# A nanobody against the helix and strands of an IS110-like transposase domain

A single tryptophan stands out in this binding site, on a helix that mixes leucines and threonines with glutamates. Beside it, strands present a phenylalanine, a serine and a histidine, and a loop adds an arginine. The target is a bacterial Transposase IS110-like N-terminal domain-containing protein.

Target sequence: MNYTQNEKIEQVTDSTMVVGVDIGSQIHYARAFDNRGRELTKRIFSFHNDLEGFNSFNLWAETLKTENKKTAVLIGCEPTGHYWFAFVKYVNDHQKRLVMVNPFSVKKIKELDDNSPKKTDSKDPKTIAKLVVDGRYSIPYMPEGIYAEIRDLVYSREPIWII

Starting nanobody: QVQLQESGGGLVQAGGSLRLSCAASGSTDGIYIMGWYRQAPGKEREFVAAITDGLKPGYADSVKGRFTISRDNAKNTVYLQMNSLKPEDTAVYYCAVLREGPRYTSYWGQGTQVTVSS

Folding the sequences together gives this model.
Amino acid sequence: MNYTQNEKIEQVTDSTMVVGVDIGSQIHYARAFDNRGRELTKRIFSFHNDLEGFNSFNLWAETLKTENKKTAVLIGCEPTGHYWFAFVKYVNDHQKRLVMVNPFSVKKIKELDDNSPKKTDSKDPKTIAKLVVDGRYSIPYMPEGIYAEIRDLVYSREPIWII
Amino acid sequence: QVQLQESGGGLVQAGGSLRLSCAASGSTDGIYIMGWYRQAPGKEREFVAAITDGLKPGYADSVKGRFTISRDNAKNTVYLQMNSLKPEDTAVYYCAVLREGPRYTSYWGQGTQVTVSS
């Protein structure tokens, strides 16, 4: 899937809800935006890195999409360690589109925006969504070995379905 | 914390209607979203409809125009009016609630069976 920069920008239409997701080890954070980068979220949404949390995210996202008269959801996240793999699988299984933003780009944007830096790095869905709106993202590469690692991590810890 | 009681499921002929209800009790302050998922035999649980505390509904494409979700905030109760039912709508319907707190927490009902015969 070799998209040009223009094709990436064109994926975000006025019918698209862009969701920036900040990946954590136990908790993820999300905010929703339109194609012009205007926030649609009354408040930041947080959800656990487990099936119950992912179902909560889907309930939230579908409701906001329809409430704001959108027809598509485009989810952006920063690949941080392996904690996002279960979420990506869930999103794909539920027919939502997820794209990745480069961690270096996130860091550079935060440095430009923050002349007086505040150290609240765990809540950066807005920066991720800005990169997605600007077409600054890539399609996730998920080789089969990564799925095996996800299975191993799940079995070596309590499975995310035991809640 | 939050307990959910679904009702209104049953057997209905294709083209018929059913109305599902789900009442939330317990720690009901901060209920933001109430909605419905369903799970057909051999399939994964899927989103059907949801509504915010501002009474703004959302629907899956497969049910738009046939199902209507509504909510009574004073009673913490969500309703799903299901019209023009099809055999494909046969499933266990689960009530889902998203409550605000230090973190958002979801709560799920036990499910109510809807069976649409041809």

All structures and binding effects described here are computed predictions, and none has been measured. Numbering runs sequentially along each chain, without an antibody scheme. Substitutions are always in the binder, and target residues are labelled as such. Each design is built on and compared with the baseline, the best design so far.

## CDR loops across the helix and strands

The first design combines A50->Q, G58->S and Y59->R in CDR2. A50 grazes target L59 and T63, while G58 and Y59 brush target T66. The calculation disfavors the combination, and the starting nanobody remains the baseline. No reliable binding arrangement emerges, so crowding of the helix by larger side chains at 50 and 58 is only a possibility.

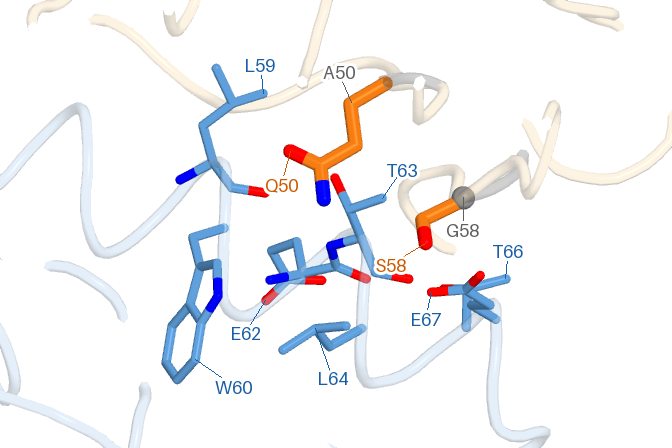
A50->Q and G58->S are overlaid on the baseline pose near target L59, T63 and T66, with old side chains gray, new ones orange and target residues blue. These views use one predicted model apiece and draw its polar contacts as dashes; only those that persist from model to model count as bonds in the text.

In CDR3, R103->H and S106->D replace an arginine resting against target H48 and a serine hydrogen-bonded to target S56. The pair is expected to hurt and is dropped. The modelled complex is uncertain, though an aspartate near target E52 could suffer charge repulsion.

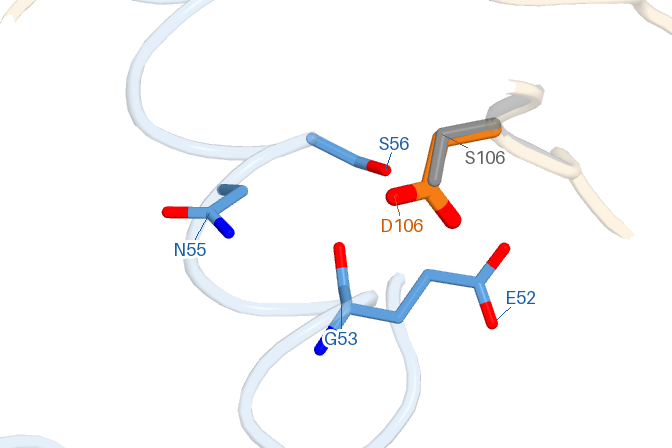
S106->D is overlaid on the baseline pose beside target E52, N55 and S56.

A50->L and P57->K alter two light CDR2 contacts, the alanine's with target L59 and T63 and the proline's with target T66 and E67. This design underperforms in silico and cannot be placed with confidence. Both larger residues tried at 50 accompany a setback, which may mean space is limited, but neither is tested alone.

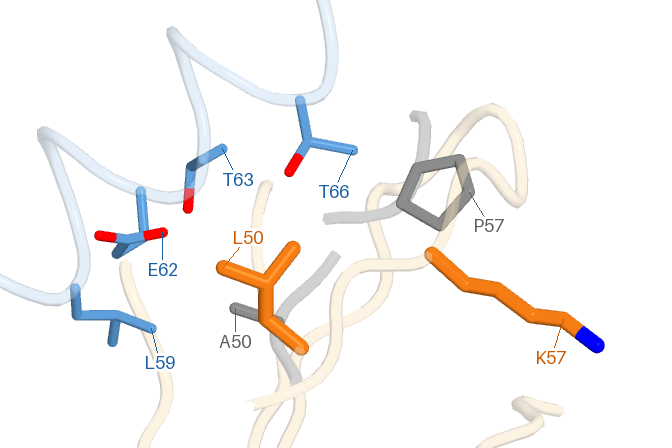
A50->L and P57->K appear with target L59, E62, T63 and T66.

In CDR1, Y32->S shrinks a residue that skims target W60 and L64, and I33->V shortens one lying against target L59 and T63. The result is expected to be a weaker binder. Its pose is unresolved, but reduced cover for the helix's nonpolar face is a plausible cost.

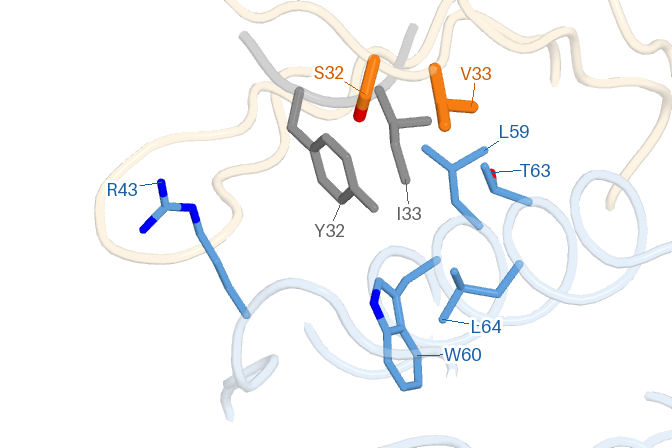
Y32->S and I33->V are shown near target L59, W60, T63 and L64.

T52->I changes a CDR2 threonine at the edge of target T63 and E67, while R103->Y replaces the arginine against target H48. The calculation disfavors this pair, leaving the starting sequence in place. With no dependable structure, the contacts cannot say which substitution is responsible.

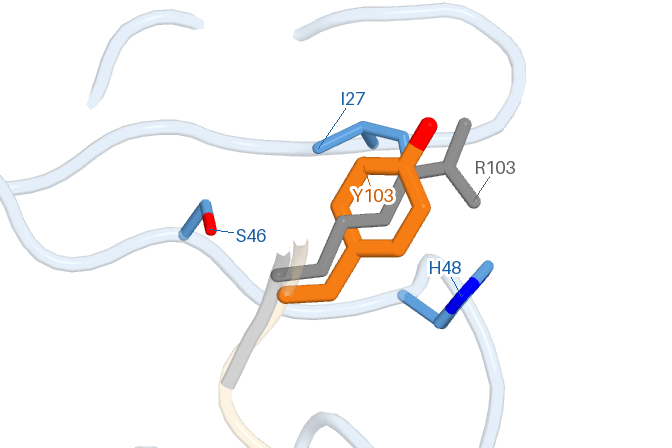
R103->Y is shown with target I27, S46 and H48.

Y59->M and Y104->F replace two tyrosines, the first brushing target T66 and the second lying against target R43 and F45. This design outperforms the start in silico, and both substitutions enter the baseline. Binder M59 still meets target T66 only lightly, while F104 keeps the contact with target F45 and gives up target R43. A ring without a hydroxyl may suit that nonpolar neighbor better, although no new contact explains the gain.

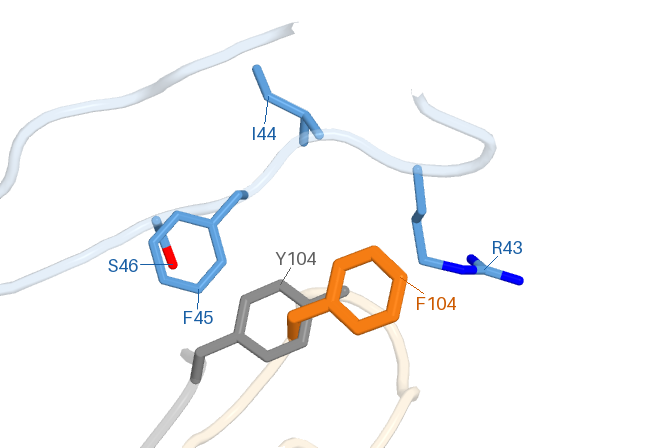
Y104->F appears beside target R43, I44, F45 and S46.

## The strand surface and the end of the helix

The next design carries K56->R, P57->A and R103->Y. In the baseline, K56 leans on target E67, P57 grazes target T66, and R103 now lies against target Y29. The calculation strongly favors the trio, which becomes the baseline.

Binder R56 adds a salt bridge to target E67, A57 lightly meets that same glutamate, and Y103 spreads across target I27, S46 and H48. Binder F47 gains contact with target T63 and T66, and binder L98 with target S56. In exchange, binder Y37 loses its hydrogen bond to the target L59 backbone, and binder W108 leaves target N55. Charge pairing and broader aromatic packing probably anchor opposite ends of the site. The earlier setback with R103->Y shows that tyrosine does not guarantee a gain in every setting.

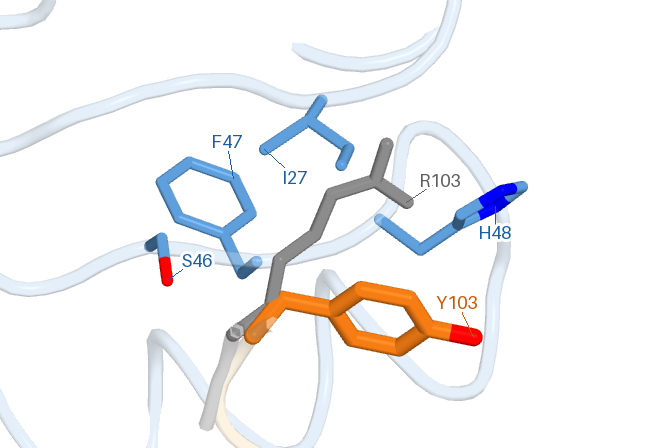
R103->Y is shown near target I27, S46 and H48, with the old binder overlaid on the new pose.

G58->T adds a side chain where glycine skims target T63, T66 and E67, and Y103->D replaces the ring covering target I27, S46 and H48. This is expected to be a much weaker binder and is set aside. The pose shifts, leaving D103 only faintly touching target I44. Binder T58 meets target E62 and hydrogen-bonds to target T66, and binder Y32 and Y37 also gain hydrogen bonds. However, binder I33 loses target W60, and binder F47 loses target T63 and T66. The new polar contacts apparently cannot repay the lost packing.

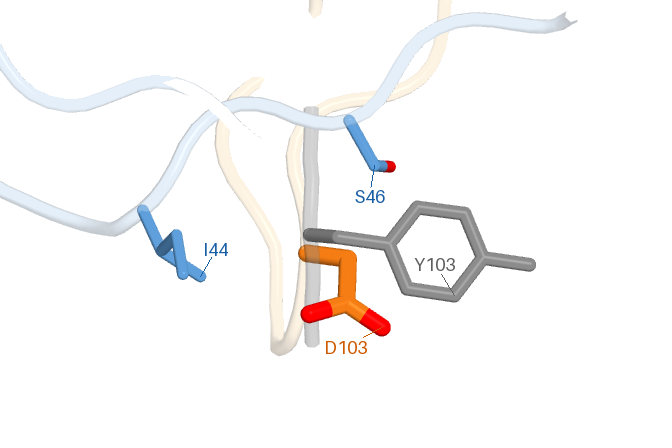
Y103->D is shown near target I44 and S46, with the old binder overlaid on the new pose.

Y103->K exchanges the same strand-covering ring, and S106->L replaces a serine bonded to target S56 through both backbone and side chain. The design underperforms in silico. K103 retains only target H48, while L106 touches target N55 and S56 without hydrogen bonding. Binder F47 trades target T63 and T66 for target L59, and binder L98 loses target W60. Narrower strand coverage and the missing serine bonds may both contribute.

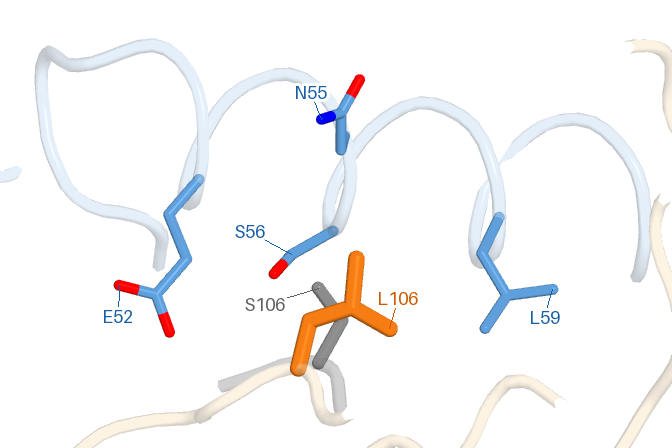
S106->L appears among target E52, N55, S56 and L59.

Y32->I, M59->P and F104->Y span all three CDRs. Y32 lightly contacts target R43, W60 and L64, and M59 brushes target T66. F104 rests on target F45 and S46, sharing a backbone hydrogen bond with the latter. The set is expected to hurt substantially, and no trustworthy pose results. Proline may distort the end of CDR2, and tyrosine reverses part of an earlier favored pair, but their effects cannot be separated.

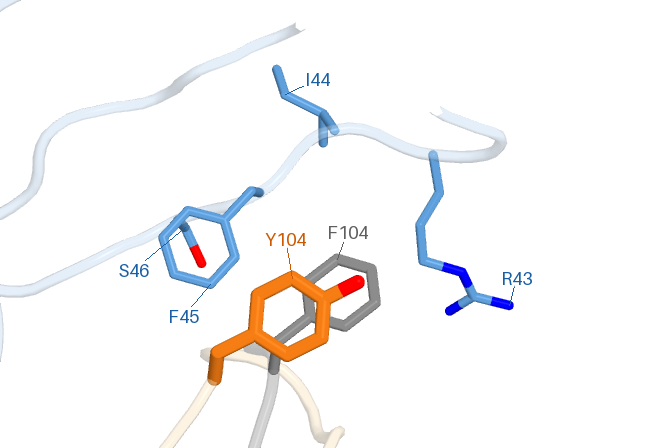
F104->Y is shown beside target R43, F45 and S46.

R56->K, Y103->R and S106->A change the salt bridge to target E67, the ring over target I27, S46 and H48, and the serine bonded to target S56. The calculation strongly disfavors them. K56 touches target E67 without the bridge, R103 only grazes target Y29 and S46, and A106 scarcely reaches target S56. Binder F104 also loses its backbone bond to target S46. Loosening several anchors at once probably explains the size of the drop.

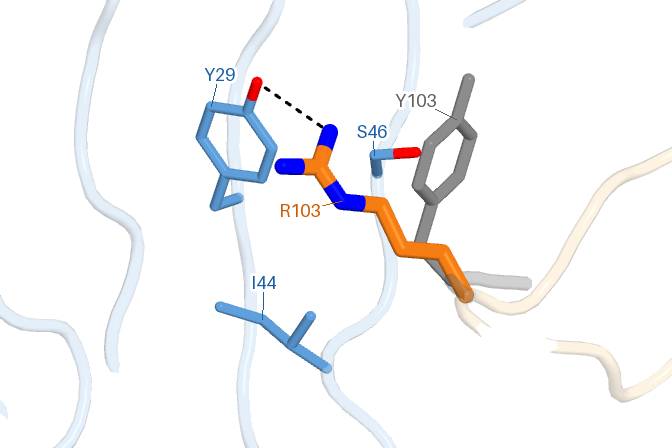
Y103->R is shown near target Y29, I44 and S46, with the old binder overlaid on the new pose.

## CDR2 beside target T63, L64 and E67

T52->F and G54->D replace a threonine in slight contact with target T63 and E67 and a glycine with no steady target partner. The pair is expected to help, and both are carried forward. F52 lies against target T63, L64 and E67, while D54 still has no consistent contact. The ring plausibly covers helix surface that threonine, and perhaps the branched isoleucine tried earlier, cannot reach. An indirect contribution from D54 remains possible.

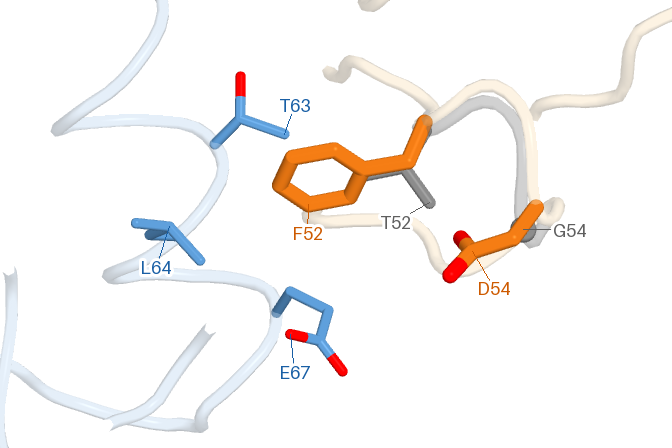
T52->F and G54->D appear with target T63, L64 and E67.

F52->T and R56->K restore two starting residues, replacing the ring on target T63, L64 and E67 and the arginine paired with target E67. This design underperforms the new baseline in silico. T52 makes only glancing contacts, and K56 again forms no salt bridge. Since D54 is still present, it evidently cannot make up for the two reversions. Arginine's longer reach and broad charged group may explain why lysine does not reproduce the bridge.

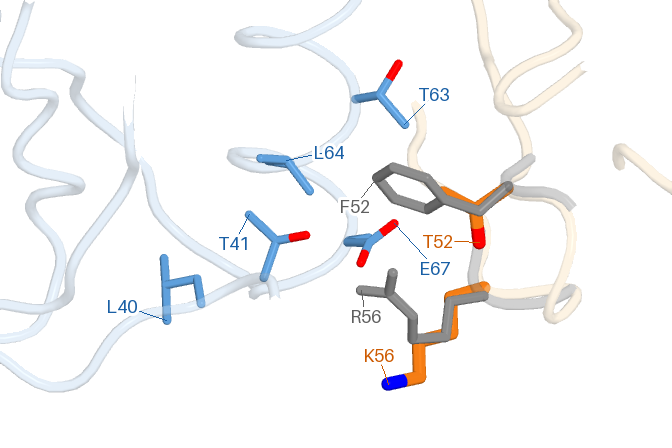
F52->T and R56->K are shown with target L40, T41, T63, L64 and E67.

## The R43 loop and both ends of the target helix

In CDR3, E100->W replaces the salt-bridge partner of target R43. It comes with F104->I, at a residue that lies on target F45 and bonds to the target S46 backbone. The result is expected to be a far weaker binder. Its placement is uncertain, but losing a charge pair and an aromatic contact together is a reasonable explanation.

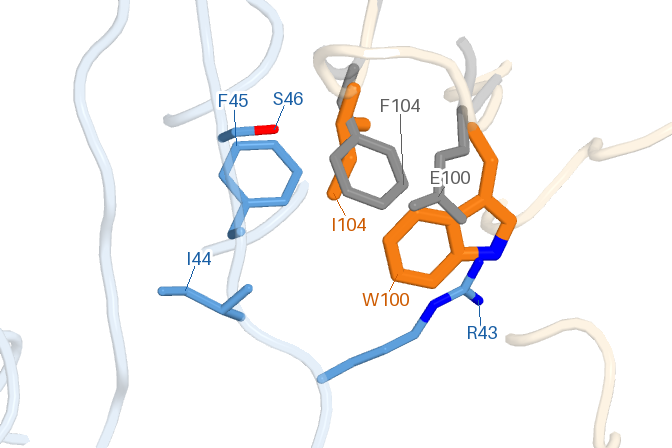
E100->W and F104->I are overlaid on the baseline pose near target R43, F45 and S46.

G58->T returns alongside M59->E. The glycine skims target T63, T66 and E67, and the methionine's backbone now hydrogen-bonds to target T66. The calculation disfavors the pair. T58 presses against target T66 and E67, but E59 lacks the backbone bond. Binder Y37 loses its hydrogen bond to target N58, while binder F47 and R56 lose packing with target E62 and E67, respectively. Threonine may wedge the surfaces apart, and glutamate may suit this acidic helix poorly.

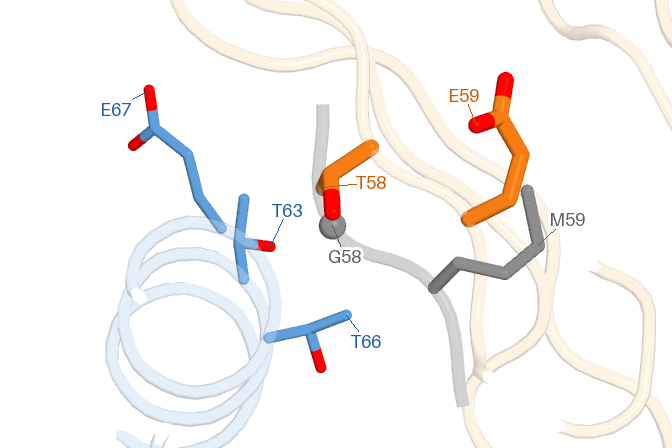
G58->T and M59->E appear beside target T63, T66 and E67.

G58->N enlarges the same helix-facing glycine, while T105->R replaces a CDR3 threonine touching target E52. This design underperforms by a wide margin in silico and yields no credible pose. Any attraction between arginine and target E52 seems insufficient, and crowding at 58 is again a possible cause.

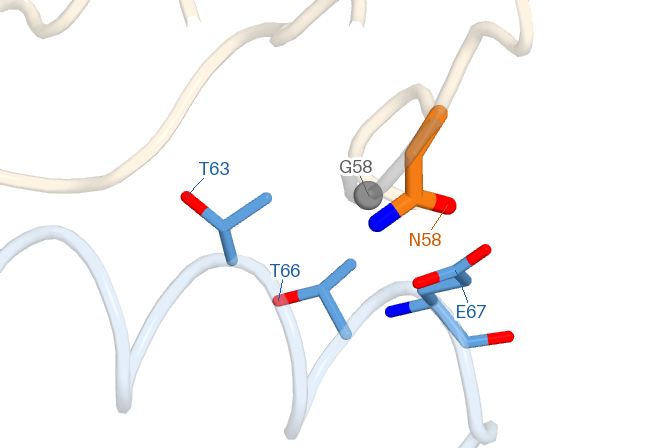
G58->N is shown with target T63, T66 and E67.

R56->Y, Y103->R and S106->G replace the partner of target E67, the ring on target I27, S46 and H48, and a serine now hydrogen-bonded to target E52 as well as S56. Together they are expected to hurt greatly. The new contacts cannot be established, but the likely costs are the charge at 56, the flat ring at 103 and the hydroxyl at 106.

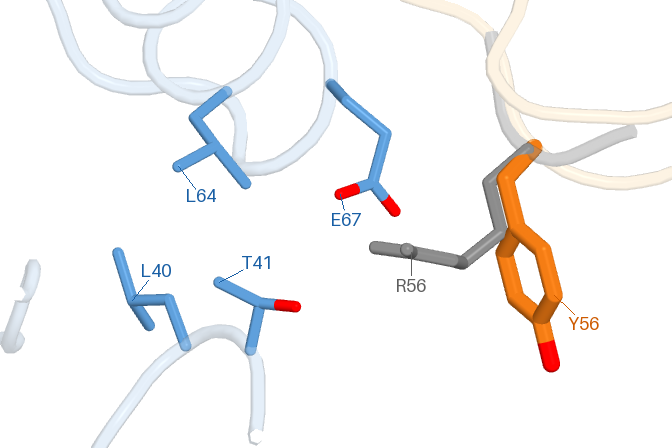
R56->Y is overlaid on the baseline pose near target L40, T41, L64 and E67.

I51->L, F52->P and G58->S all fall in CDR2. I51 grazes target T63, F52 covers target T63, L64 and E67, and G58 lightly meets target T63, T66 and E67. The calculation strongly disfavors this design, and the baseline stands. No clear binding mode emerges. Proline removes the aromatic ring and may bend the loop, while serine may crowd position 58.

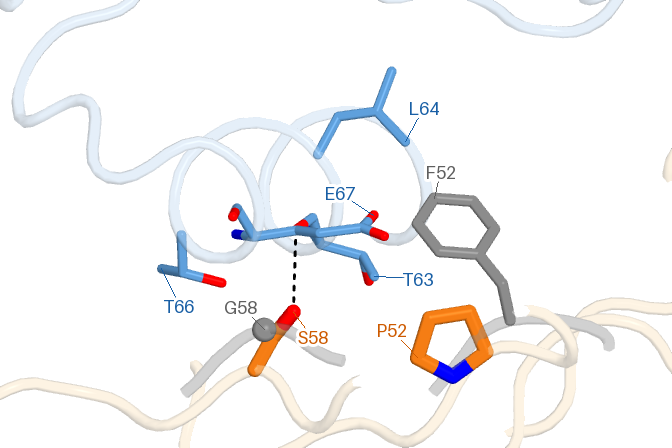
F52->P and G58->S appear with target T63, L64, T66 and E67.

## The whole interface

The best design overall carries T52->F, G54->D, K56->R, P57->A, Y59->M, R103->Y and Y104->F. It is expected to be a much stronger binder than the starting nanobody, and its interface is predicted with confidence.

Final nanobody: QVQLQESGGGLVQAGGSLRLSCAASGSTDGIYIMGWYRQAPGKEREFVAAIFDDLRAGMADSVKGRFTISRDNAKNTVYLQMNSLKPEDTAVYYCAVLREGPYFTSYWGQGTQVTVSS

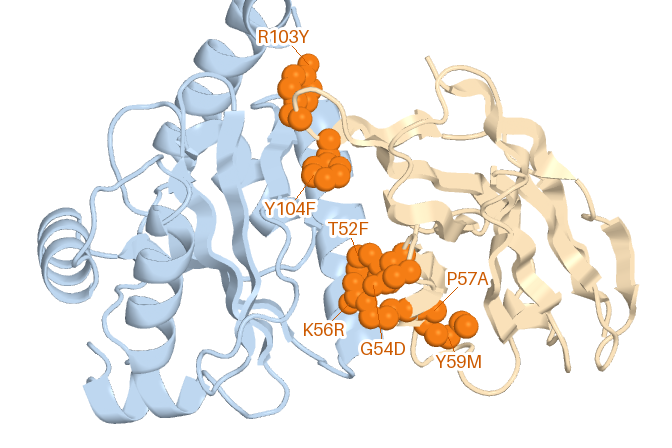
The final complex shows the target in pale blue and the binder in pale orange, with side chains that differ from the start as orange spheres.

Along the target helix, the predictions favor nonpolar cover bordered by polar anchors. Binder I33 and L98 meet target W60, framework F47 lies over target E62, T63 and T66, and an aromatic ring at 52 reaches target L64. At one end, arginine at 56 forms a salt bridge with target E67 that lysine does not. At the other, a small hydroxyl-bearing serine at 106 bonds to target E52 and S56. Between them, binder Y37 hydrogen-bonds to target N58, and the binder M59 backbone to target T66.

On the strands, the predictions favor two aromatic residues: tyrosine at 103 across target I27, S46 and H48, and phenylalanine at 104 against target F45, with its backbone bonded to target S46. Acidic binder residues D53 and E100 pair with target R43.

The calculation disfavors designs that enlarge binder A50 or G58, put proline at 52 or 59, swap the ring at 103 for a charged side chain, or replace the serine at 106. Because every design changes several residues together, these preferences are inferences from combinations. Overall, the predictions favor keeping 50 and 58 small and adding aromatic contact where it leaves the salt bridges and hydrogen bonds at either end intact.